The site on this Pseudoalteromonas CENP-V/GFA domain-containing protein posed a problem of mixed charge. A run of three aspartates lay near lysine and arginine side chains, with aromatic and aliphatic groups scattered among them, and an antibody Fv had to accommodate them all.

Target sequence: MAREYNGGCLCGNIRFVATGEARNPHTCSCKMCQRHSGSLTQVWVEFDKKDVNWVGPGGIPKTWRSSDYSSRSFCDVCGSTLGAIDDDPVIALVLGTFDSPNRVALRPTSHSYVSKKPKWWHVNAEV

Starting design: VH: EVQLLESGPELVRLGASVKVSCKASGYTETPYSDYWVKQSHGKSLEWIGYIRAEIGSISYNQKFKGKATLTVDKSSSTAFMHLNSLTSEDSAVYYCARRLHTFDPDSSNLYWGQGTSVTVSS VL: DIVMTQAAPSVPVTPGESVSISCRSSKSLVDQVGLTQLYWFLQRPGQSPQLLIYRASNRYSGVPDRFSGSGSGTAFTLRISKVEAEDVGVYYCMQEEDTPQTFGGGTKLDVK

Predicted complex (target, then binder):
Amino acid sequence: MAREYNGGCLCGNIRFVATGEARNPHTCSCKMCQRHSGSLTQVWVEFDKKDVNWVGPGGIPKTWRSSDYSSRSFCDVCGSTLGAIDDDPVIALVLGTFDSPNRVALRPTSHSYVSKKPKWWHVNAEV
Amino acid sequence: EVQLLESGPELVRLGASVKVSCKASGYTETPYSDYWVKQSHGKSLEWIGYIRAEIGSISYNQKFKGKATLTVDKSSSTAFMHLNSLTSEDSAVYYCARRLHTFDPDSSNLYWGQGTSVTVSS
Amino acid sequence: DIVMTQAAPSVPVTPGESVSISCRSSKSLVDQVGLTQLYWFLQRPGQSPQLLIYRASNRYSGVPDRFSGSGSGTAFTLRISKVEAEDVGVYYCMQEEDTPQTFGGGTKLDVK
């Protein structure tokens, strides 16, 4: 499988190229993920920080320090959520920003905080 | 304050396996990452990897990939590190550490176990 | 891997004196969000490591104010004023800018 992943924000200002292993694709329905994204469920995939290069005209995305271990990233031009940059040297990218999200290596294998979503909201991916 | 208690010293044979446990007490509901660190006699500390069971995240130092397997039993708040195919180079003290992930950006919350001595006999 | 270098393997000190311990990294430890991912640990004889300083200059809870951290980029200093006998041990710097996280070789503080 190809080990290069491309994506970015809605307006094109923030773009990434992620290489190496796409780790731990998962969904999260915690309240912070809901509020940050405006969606009931966010889909994440993780890369080593060194394997993510920001290649768009806007460079590195704007961030907000959301906790003692992580900063949430977004495009400050169009508002798109990009991911999170952790003190553990991991960059988590939201799957909706990927140009080609329908790849086997990106399919969620677990679901976090499922009790925090509305009961009528169902998330199904082959796990 | 979180206290981490590791399993006791292990004397194991060349080629065998060992499983080190790290049990937390006193604090249970805050998300956390568990780290494992190796210290060979007279040497510096070496990061093995971490596991963040709440979201399924696991990262290994490439040097230990295939050697170490990290797991967590969330119900008992116990982290485990399994080392396989032991050689004399695996003889070391192994530490677990737990970083709590709080929403206070001005803090850091890191706790260490007491260390587990693993001795591989020929 | 980022190489962390502590040039002095040992520093003798008399109680009441001040000491500085240096650490250098092979790459800048300032991350994409502007935080410096450098940590200082003390390992007393027979004990596990304990965190002293996080993100270059922040004292961990319960650490006396005689400990202070400074530096940015690739050069860092841990300063201990008025050294006490209990400060004996090995001091390690560690980086979390890149995986794998790496430690310096340690600097032994030999009190007396």
């Amino acid at each position: 499988m190809a080990r290069e992943y491309n994506g970015g924000c809605l307006c094109g200002n923030i773009r990434f190229v992620a290489t190496g292993e796409a780790r731990n694709p998962h969904t999260c329905s915690c309240k912070m993920c809901q509020r940050h994204s405006g969606s009931l469920t966010q889909v994440w995939v993780e890369f080593d920080k060194k394997d993510v290069n920001w290649v768009g005209p806007g460079g590195i995305p704007k961030t907000w320090r959301s906790s003692d271990y992580s900063s949430r990233s977004f495009c400050d031009v169009c508002g798109s959520t990009l991911g999170a940059i952790d003190d553990d040297p991991v960059i988590a990218l939201v799957l909706g920003t990927f140009d080609s999200p329908n790849r086997v290596a990106l399919r969620p294998t677990s679901h976090s905080y499922v009790s925090k979503k509305p009961k009528w909201w169902h998330v199904n991916a082959e796990v | 304050e979180v206290q981490l208690l590791e399993s006791g010293p292990e004397l194991v044979r060349l080629g065998a396996s060992v499983k080190v446990s790290c049990k937390a007490s006193g604090y249970t509901e805050t998300p956390y990452s568990d780290y494992w660190v190796k210290q060979s006699h007279g040497k510096s500390l070496e990061w093995i990897g971490y596991i963040r069971a709440e979201i399924g995240s696991i990262s290994y130092n490439q040097k230990f990939k295939g050697k170490a397997t990290l797991t967590v039993d969330k119900s008992s708040s116990t982290a485990f590190m399994h080392l396989n195919s032991l050689t004399s180079e695996d003889s070391a003290v192994y530490y677990c550490a737990r970083r709590l992930h709080t929403f206070d950006p001005d803090s850091s919350n890191l706790y260490w176990g007491q260390g587990t001595s693993v001795t591989v006999s020929s | 891997d980022i190489v962390m270098t502590q040039a002095a393997p040992s520093v003798p000190v008399t109680p009441g004196e001040s000491v500085s311990i240096s650490c250098r990294s092979s790459k800048s430890l300032v991350d994409q969000v502007g935080l410096t991912q450098l940590y200082w640990f003390l390992q007393r004889p027979g004990q596990s490591p304990q965190l002293l300083i996080y993100r270059a200059s922040n004292r961990y809870s319960g650490v006396p104010d005689r400990f202070s951290g400074s530096g940015s980029g690739t050069a860092f200093t841990l300063r201990i004023s008025k050294v006490e006998a209990e400060d004996v041990g090995v001091y390690y710097c560690m980086q979390e800018e890149d995986t794998p996280q790496t430690f310096g070789g340690g600097t032994k503080l030999d009190v007396k």

Binder residues are marked HC (heavy chain) or LC (light chain) and numbered sequentially along each chain; unmarked residues belong to the target. All structures and binding outcomes here were computed, with no measured affinities behind them.

At the start, HC Tyr35, HC Tyr50 and HC Arg99 gathered around Asp88, while LC Gln37 and LC Arg55 engaged Asp87. The third HC loop met Asp68 and Tyr69.

Trial 1 combined HC His101Phe with LC Val33Ala and gave a predicted gain. The phenylalanine rested against Tyr69 as the histidine had, and the alanine kept the valine's contacts with Thr63 and Ile85. HC Arg99 lost its salt bridge to Asp88. A less polar ring or a smaller aliphatic group may have fitted better, but neither was tested alone. Both swaps entered the working design.

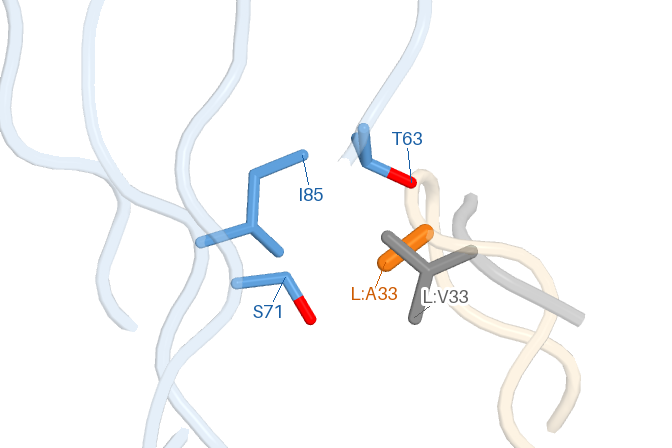
LC Val33Ala, with the old side chain in gray, the new one in orange, and target residues Thr63, Ser71 and Ile85 in blue. The close-ups each come from a single predicted structure, whose polar contacts are dashed; a bond that most other predictions lack is treated as absent in the text.

Trial 2, HC Leu100Asn with LC Ala33Gly, left predicted binding about level. Either residue at HC 100 only grazed Asp68. Without the alanine's methyl group, LC 33 kept little contact with Thr63 and Ile85, while HC Arg99 regained its bridge to Asp88. Neither swap was kept.

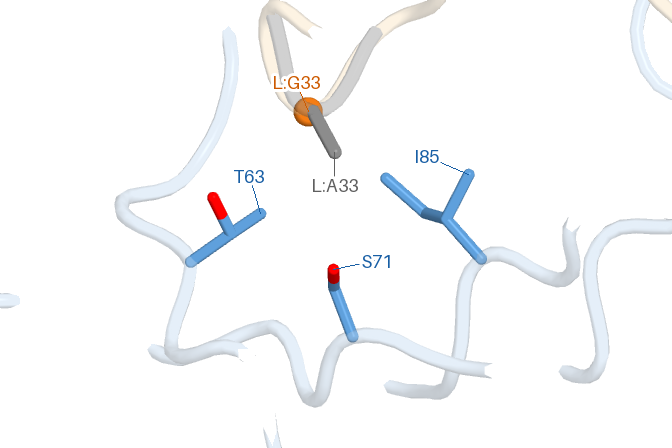
LC Ala33Gly beside Thr63, Ser71 and Ile85.

In trial 3, LC Ala33Leu and LC Glu96Tyr made the design far less likely to bind, by the model. The alanine had sat against Thr63 and Ile85, and the glutamate near Asp88. The variant could not be placed reliably on the target, so crowding by one or both larger side chains was only a possible explanation. The pair was dropped.

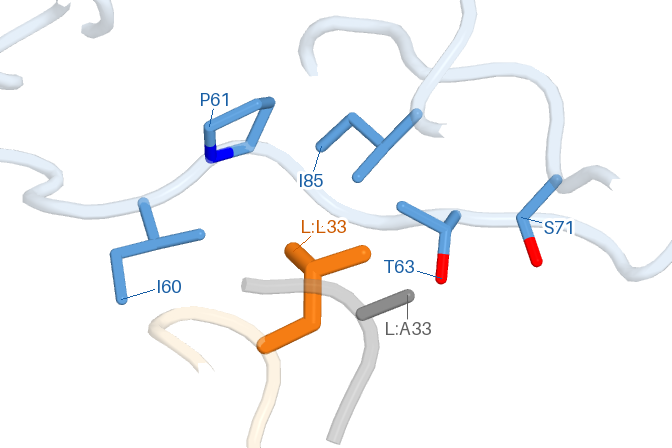
LC Ala33Leu with Ile60, Pro61, Thr63, Ser71 and Ile85.

Trial 4 introduced HC Ile58Phe and LC Asp98Ser, with essentially no predicted change. HC 58 stayed at the fringe, brushing Arg23. The aspartate had lain against Lys50, whereas the serine only skimmed Lys50 and Pro89. Contacts from HC Ile55 to His26 and HC Ser107 to Asp68 also lapsed, without evident net cost. The working design stood.

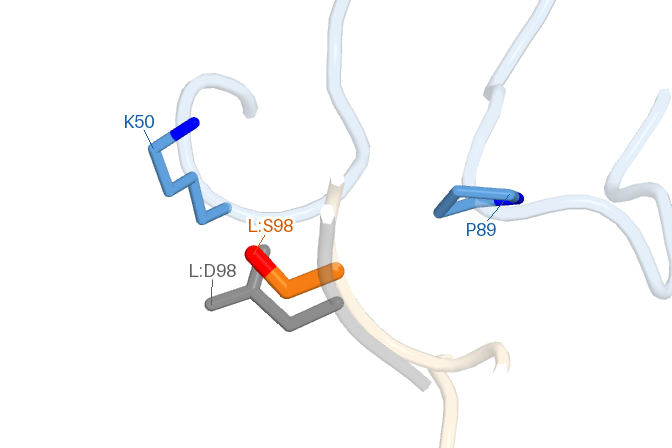
LC Asp98Ser near Lys50 and Pro89.

With HC Gly56Ile and HC Phe101Leu, trial 5 was expected to bind about as well as the working design. Leucine still lay against Tyr69, but replacing the glycine removed a backbone hydrogen bond to Asn24. Further hydrogen bonds to Asn24, Ser112 and Asp68 went too, perhaps offset by new salt bridges from HC Arg52 to Asp86 and Asp88 and from HC Arg99 to Asp88. The swaps were set aside.

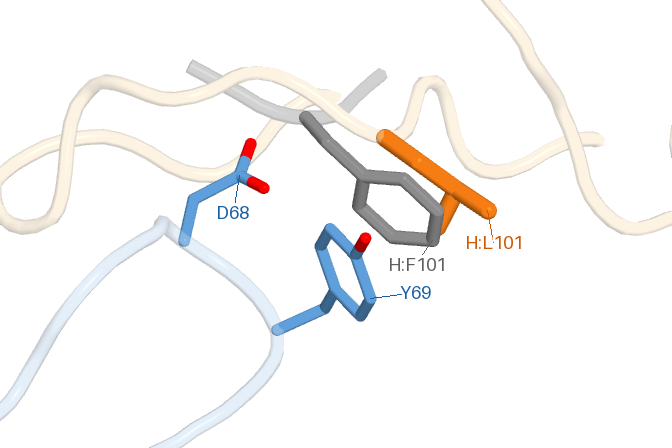
HC Phe101Leu beside Asp68 and Tyr69.

Trial 6 paired LC Arg55Asp with LC Glu97Asp and brought a large predicted loss. The arginine, though close to Arg65, had formed a salt bridge with Asp87, and the glutamate had formed one with Lys49. No dependable bound arrangement emerged for the variant. Plausibly, the reversed charge repelled Asp87, or the shorter acid fell short of Lys49. Both were discarded.

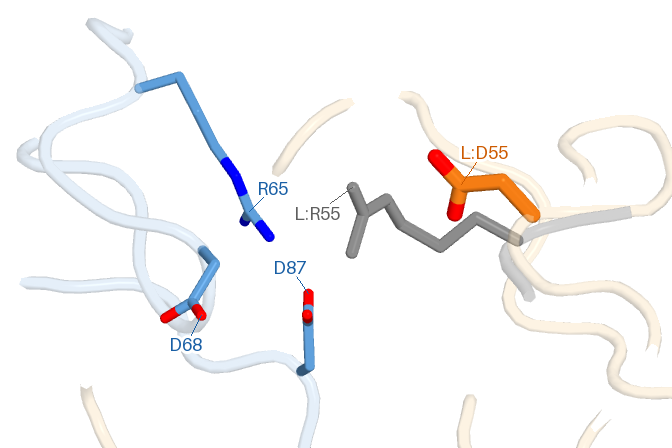
LC Arg55Asp, laid onto the earlier design's pose, with Arg65, Asp68 and Asp87.

The variant in trial 7, carrying HC Ile55Leu and HC Phe103Asp, was expected to be a weaker binder. Leucine preserved the backbone hydrogen bond to Asn24 and the contact with His26. Aspartate gave up the ring's packing against Met32 and lay loosely by Ser67 and Asp68. Trading a nonpolar contact for an acid near another acid seemed the likelier cause, although polar contacts also shifted elsewhere. Neither swap went forward.

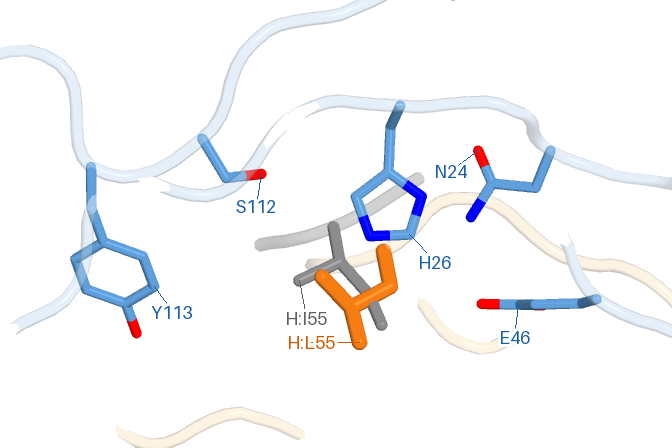
HC Ile55Leu among Asn24, His26, Glu46, Ser112 and Tyr113.

Trial 8 made LC Leu35Tyr and LC Thr99Ser, and the result was more likely to bind, by the model. Tyrosine took over the leucine's contact with Arg65, where an aromatic face could suit the flat, charged guanidinium group. The threonine had hardly reached the target, but serine made a backbone hydrogen bond to Lys50 and settled against Pro89. HC Arg99 also recovered its bridge to Asp88. Either swap could have been responsible, and both joined the working design.

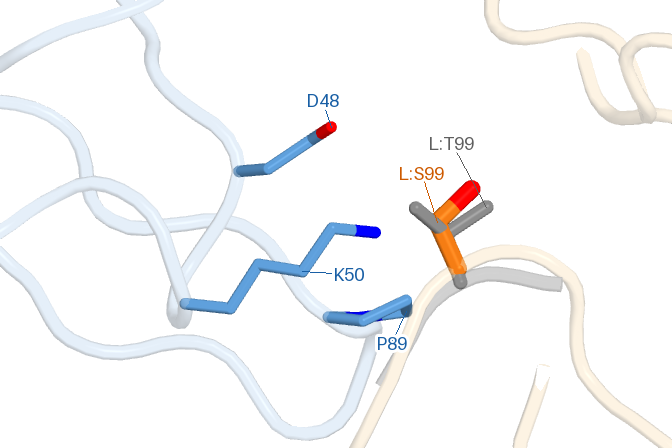
LC Thr99Ser with Asp48, Lys50 and Pro89.

In trial 9, HC Pro105Lys and LC Arg55Lys hardly moved the prediction. HC 105 still leaned on Arg65, and lysine at LC 55 reproduced the salt bridge to Asp87, suggesting that positive charge mattered more there than arginine's shape. The bridge from HC Arg99 to Asp88 disappeared. The working design was unchanged.

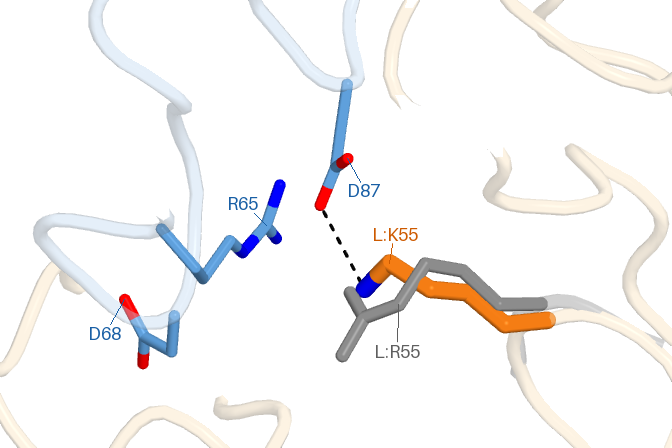
LC Arg55Lys near Arg65, Asp68 and Asp87.

Trial 10, HC Arg52Phe with HC Ser108Asn, produced a predicted loss. The arginine had only brushed Tyr69 and the serine Asp68, and neither replacement held a consistent contact. Such faint contacts did not explain the result, though removing a positive charge near an acidic surface may have contributed. The pair was not retained.

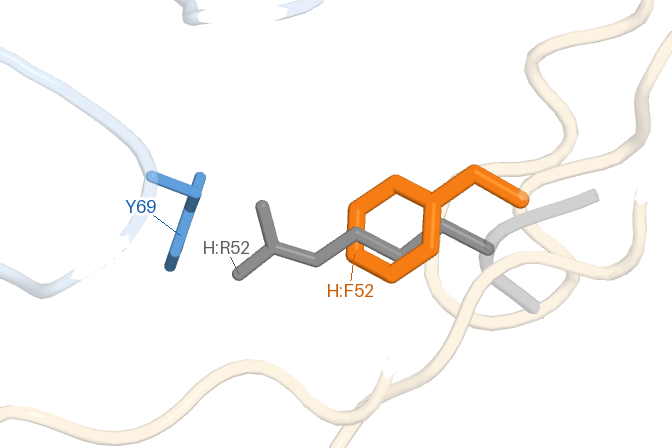
HC Arg52Phe beside Tyr69.

HC Phe101Pro and HC Phe103Tyr, in trial 11, left the design less likely to bind, by the model. The new residues still met Tyr69 and Met32, respectively. HC Arg52 gained a bridge to Asp86 as HC Arg99 lost its own to Asp88. The contacts offered no clear cause, but proline restricts the backbone and may have strained the loop. Both swaps were left behind.

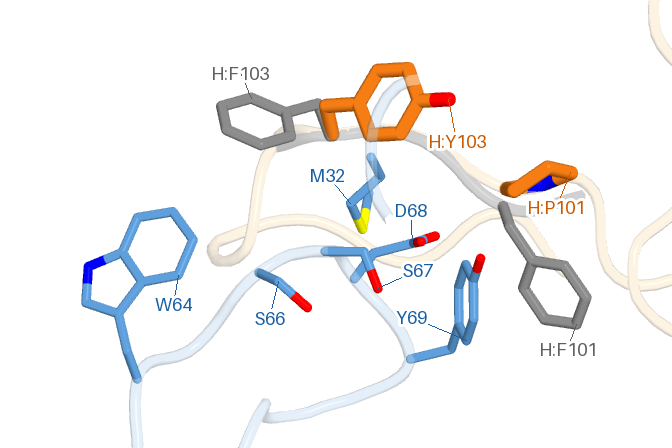
HC Phe101Pro and HC Phe103Tyr with Met32, Trp64, Ser66, Ser67, Asp68 and Tyr69.

Trial 12 brought in HC Thr102Ser and LC Glu96Ser, yielding what was expected to be a stronger binder. Serine at HC 102 kept the backbone hydrogen bonds with Asp68, while the threonine's additional hydrogen bond gave way to packing; HC Ser107 also lost its bond to Asp68. At LC 96, a carboxylate close to Asp88 became a small neutral group hydrogen-bonded to the backbone of Asp87. Relief of repulsion was a reasonable inference, though the swaps were not separated. Both were carried forward.

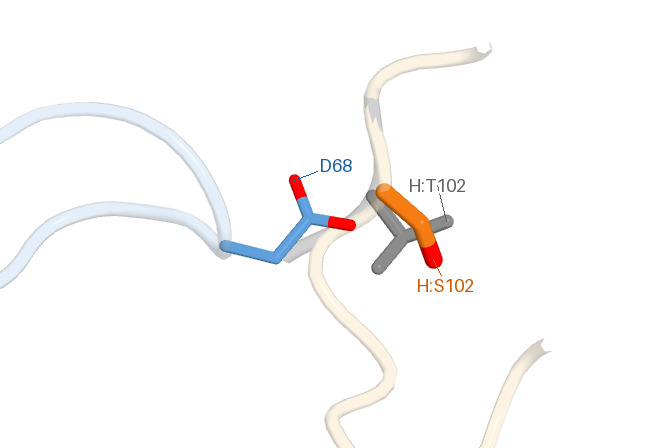
HC Thr102Ser beside Asp68.

For trial 13, HC Arg99Lys and LC Gln101Ile gave neither a predicted gain nor a loss. The arginine by then made only glancing contact with Tyr69 and Asp88, whereas lysine formed a salt bridge with Asp68. Isoleucine rested on Pro89 as glutamine had. The new bridge brought no evident net benefit, and neither swap was adopted.

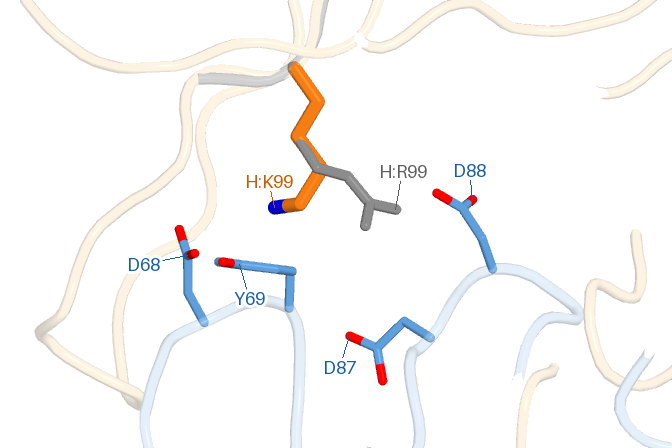
HC Arg99Lys among Asp68, Tyr69, Asp87 and Asp88.

Trial 14 tested HC Phe103Tyr with LC Gln32Ile, and predicted binding held steady. Tyrosine maintained the contact with Met32. Isoleucine exchanged the glutamine's hydrogen bonds to Trp54 and the Val52 backbone for nonpolar contacts with Trp54, Ile60, Pro61 and Ile85. The apparent tolerance of tyrosine pointed to proline as the likelier trouble in trial 11. The working design stayed as it was.

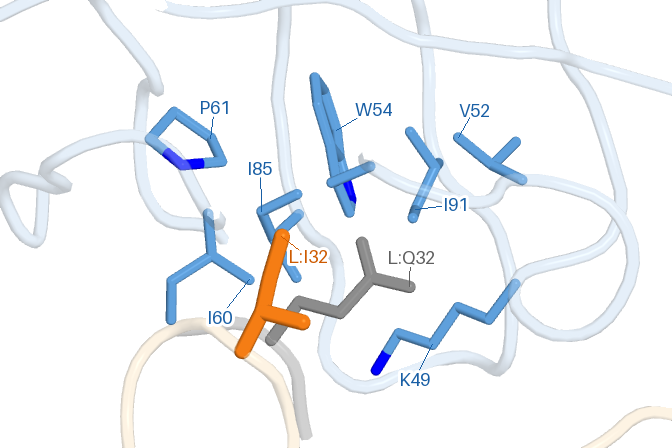
LC Gln32Ile with Val52, Trp54, Ile60, Pro61 and Ile85.

In trial 15, HC Glu54Ile and HC Ile55Tyr led to a predicted loss. HC 54 stayed against Tyr113 but lost its backbone hydrogen bond to Ser112. The tyrosine retained the contacts with Asn24 and His26, and HC Arg52 gained a bridge to Glu46. The Ser112 bond had also vanished in trial 5 without net cost, so the contacts left this outcome unresolved. The swaps were rejected.

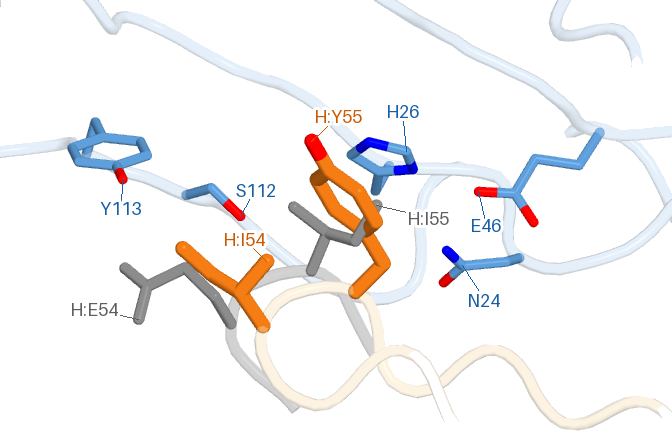
HC Glu54Ile and HC Ile55Tyr near Asn24, His26, Glu46, Ser112 and Tyr113.

The best design overall came from trial 12 and was expected to be a far stronger binder than the start, with a confidently modelled interface. It carried HC His101Phe, HC Thr102Ser, LC Val33Ala, LC Leu35Tyr, LC Glu96Ser and LC Thr99Ser.

Final design: VH: EVQLLESGPELVRLGASVKVSCKASGYTETPYSDYWVKQSHGKSLEWIGYIRAEIGSISYNQKFKGKATLTVDKSSSTAFMHLNSLTSEDSAVYYCARRLFSFDPDSSNLYWGQGTSVTVSS VL: DIVMTQAAPSVPVTPGESVSISCRSSKSLVDQAGYTQLYWFLQRPGQSPQLLIYRASNRYSGVPDRFSGSGSGTAFTLRISKVEAEDVGVYYCMQSEDSPQTFGGGTKLDVK

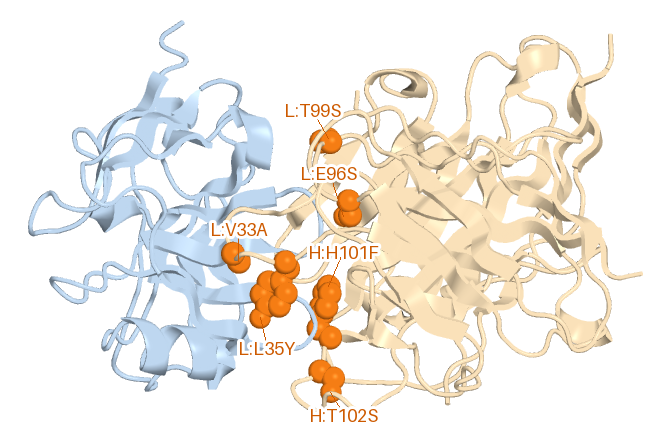
The whole final complex, with the target in pale blue, the binder in pale orange, and side chains that differ from the start as orange spheres.

Around Asp86, Asp87 and Asp88, the predictions favored arginine at HC 52, arginine or lysine at LC 55, and a small neutral serine at LC 96. HC Tyr35, HC Tyr50 and LC Gln37 also held this acidic stretch but were never varied. Along the third HC loop, the preferred pattern was phenylalanine or leucine at HC 101 against Tyr69, serine at HC 102 with backbone bonds to Asp68, and an aromatic ring at HC 103 against Met32. Elsewhere, the favored design had a small residue at LC 33 by Thr63 and Ile85, tyrosine at LC 35 against Arg65, glutamate at LC 97 reaching Lys49, and serine at LC 99 by Lys50.

Because every swap came with a partner, the cautions remained inferences. The predictions argued against acids at LC 55 or HC 103, proline at HC 101, and phenylalanine at HC 52. They also disfavored enlarging LC 33 and LC 96 together, or pairing isoleucine at HC 54 with tyrosine at HC 55.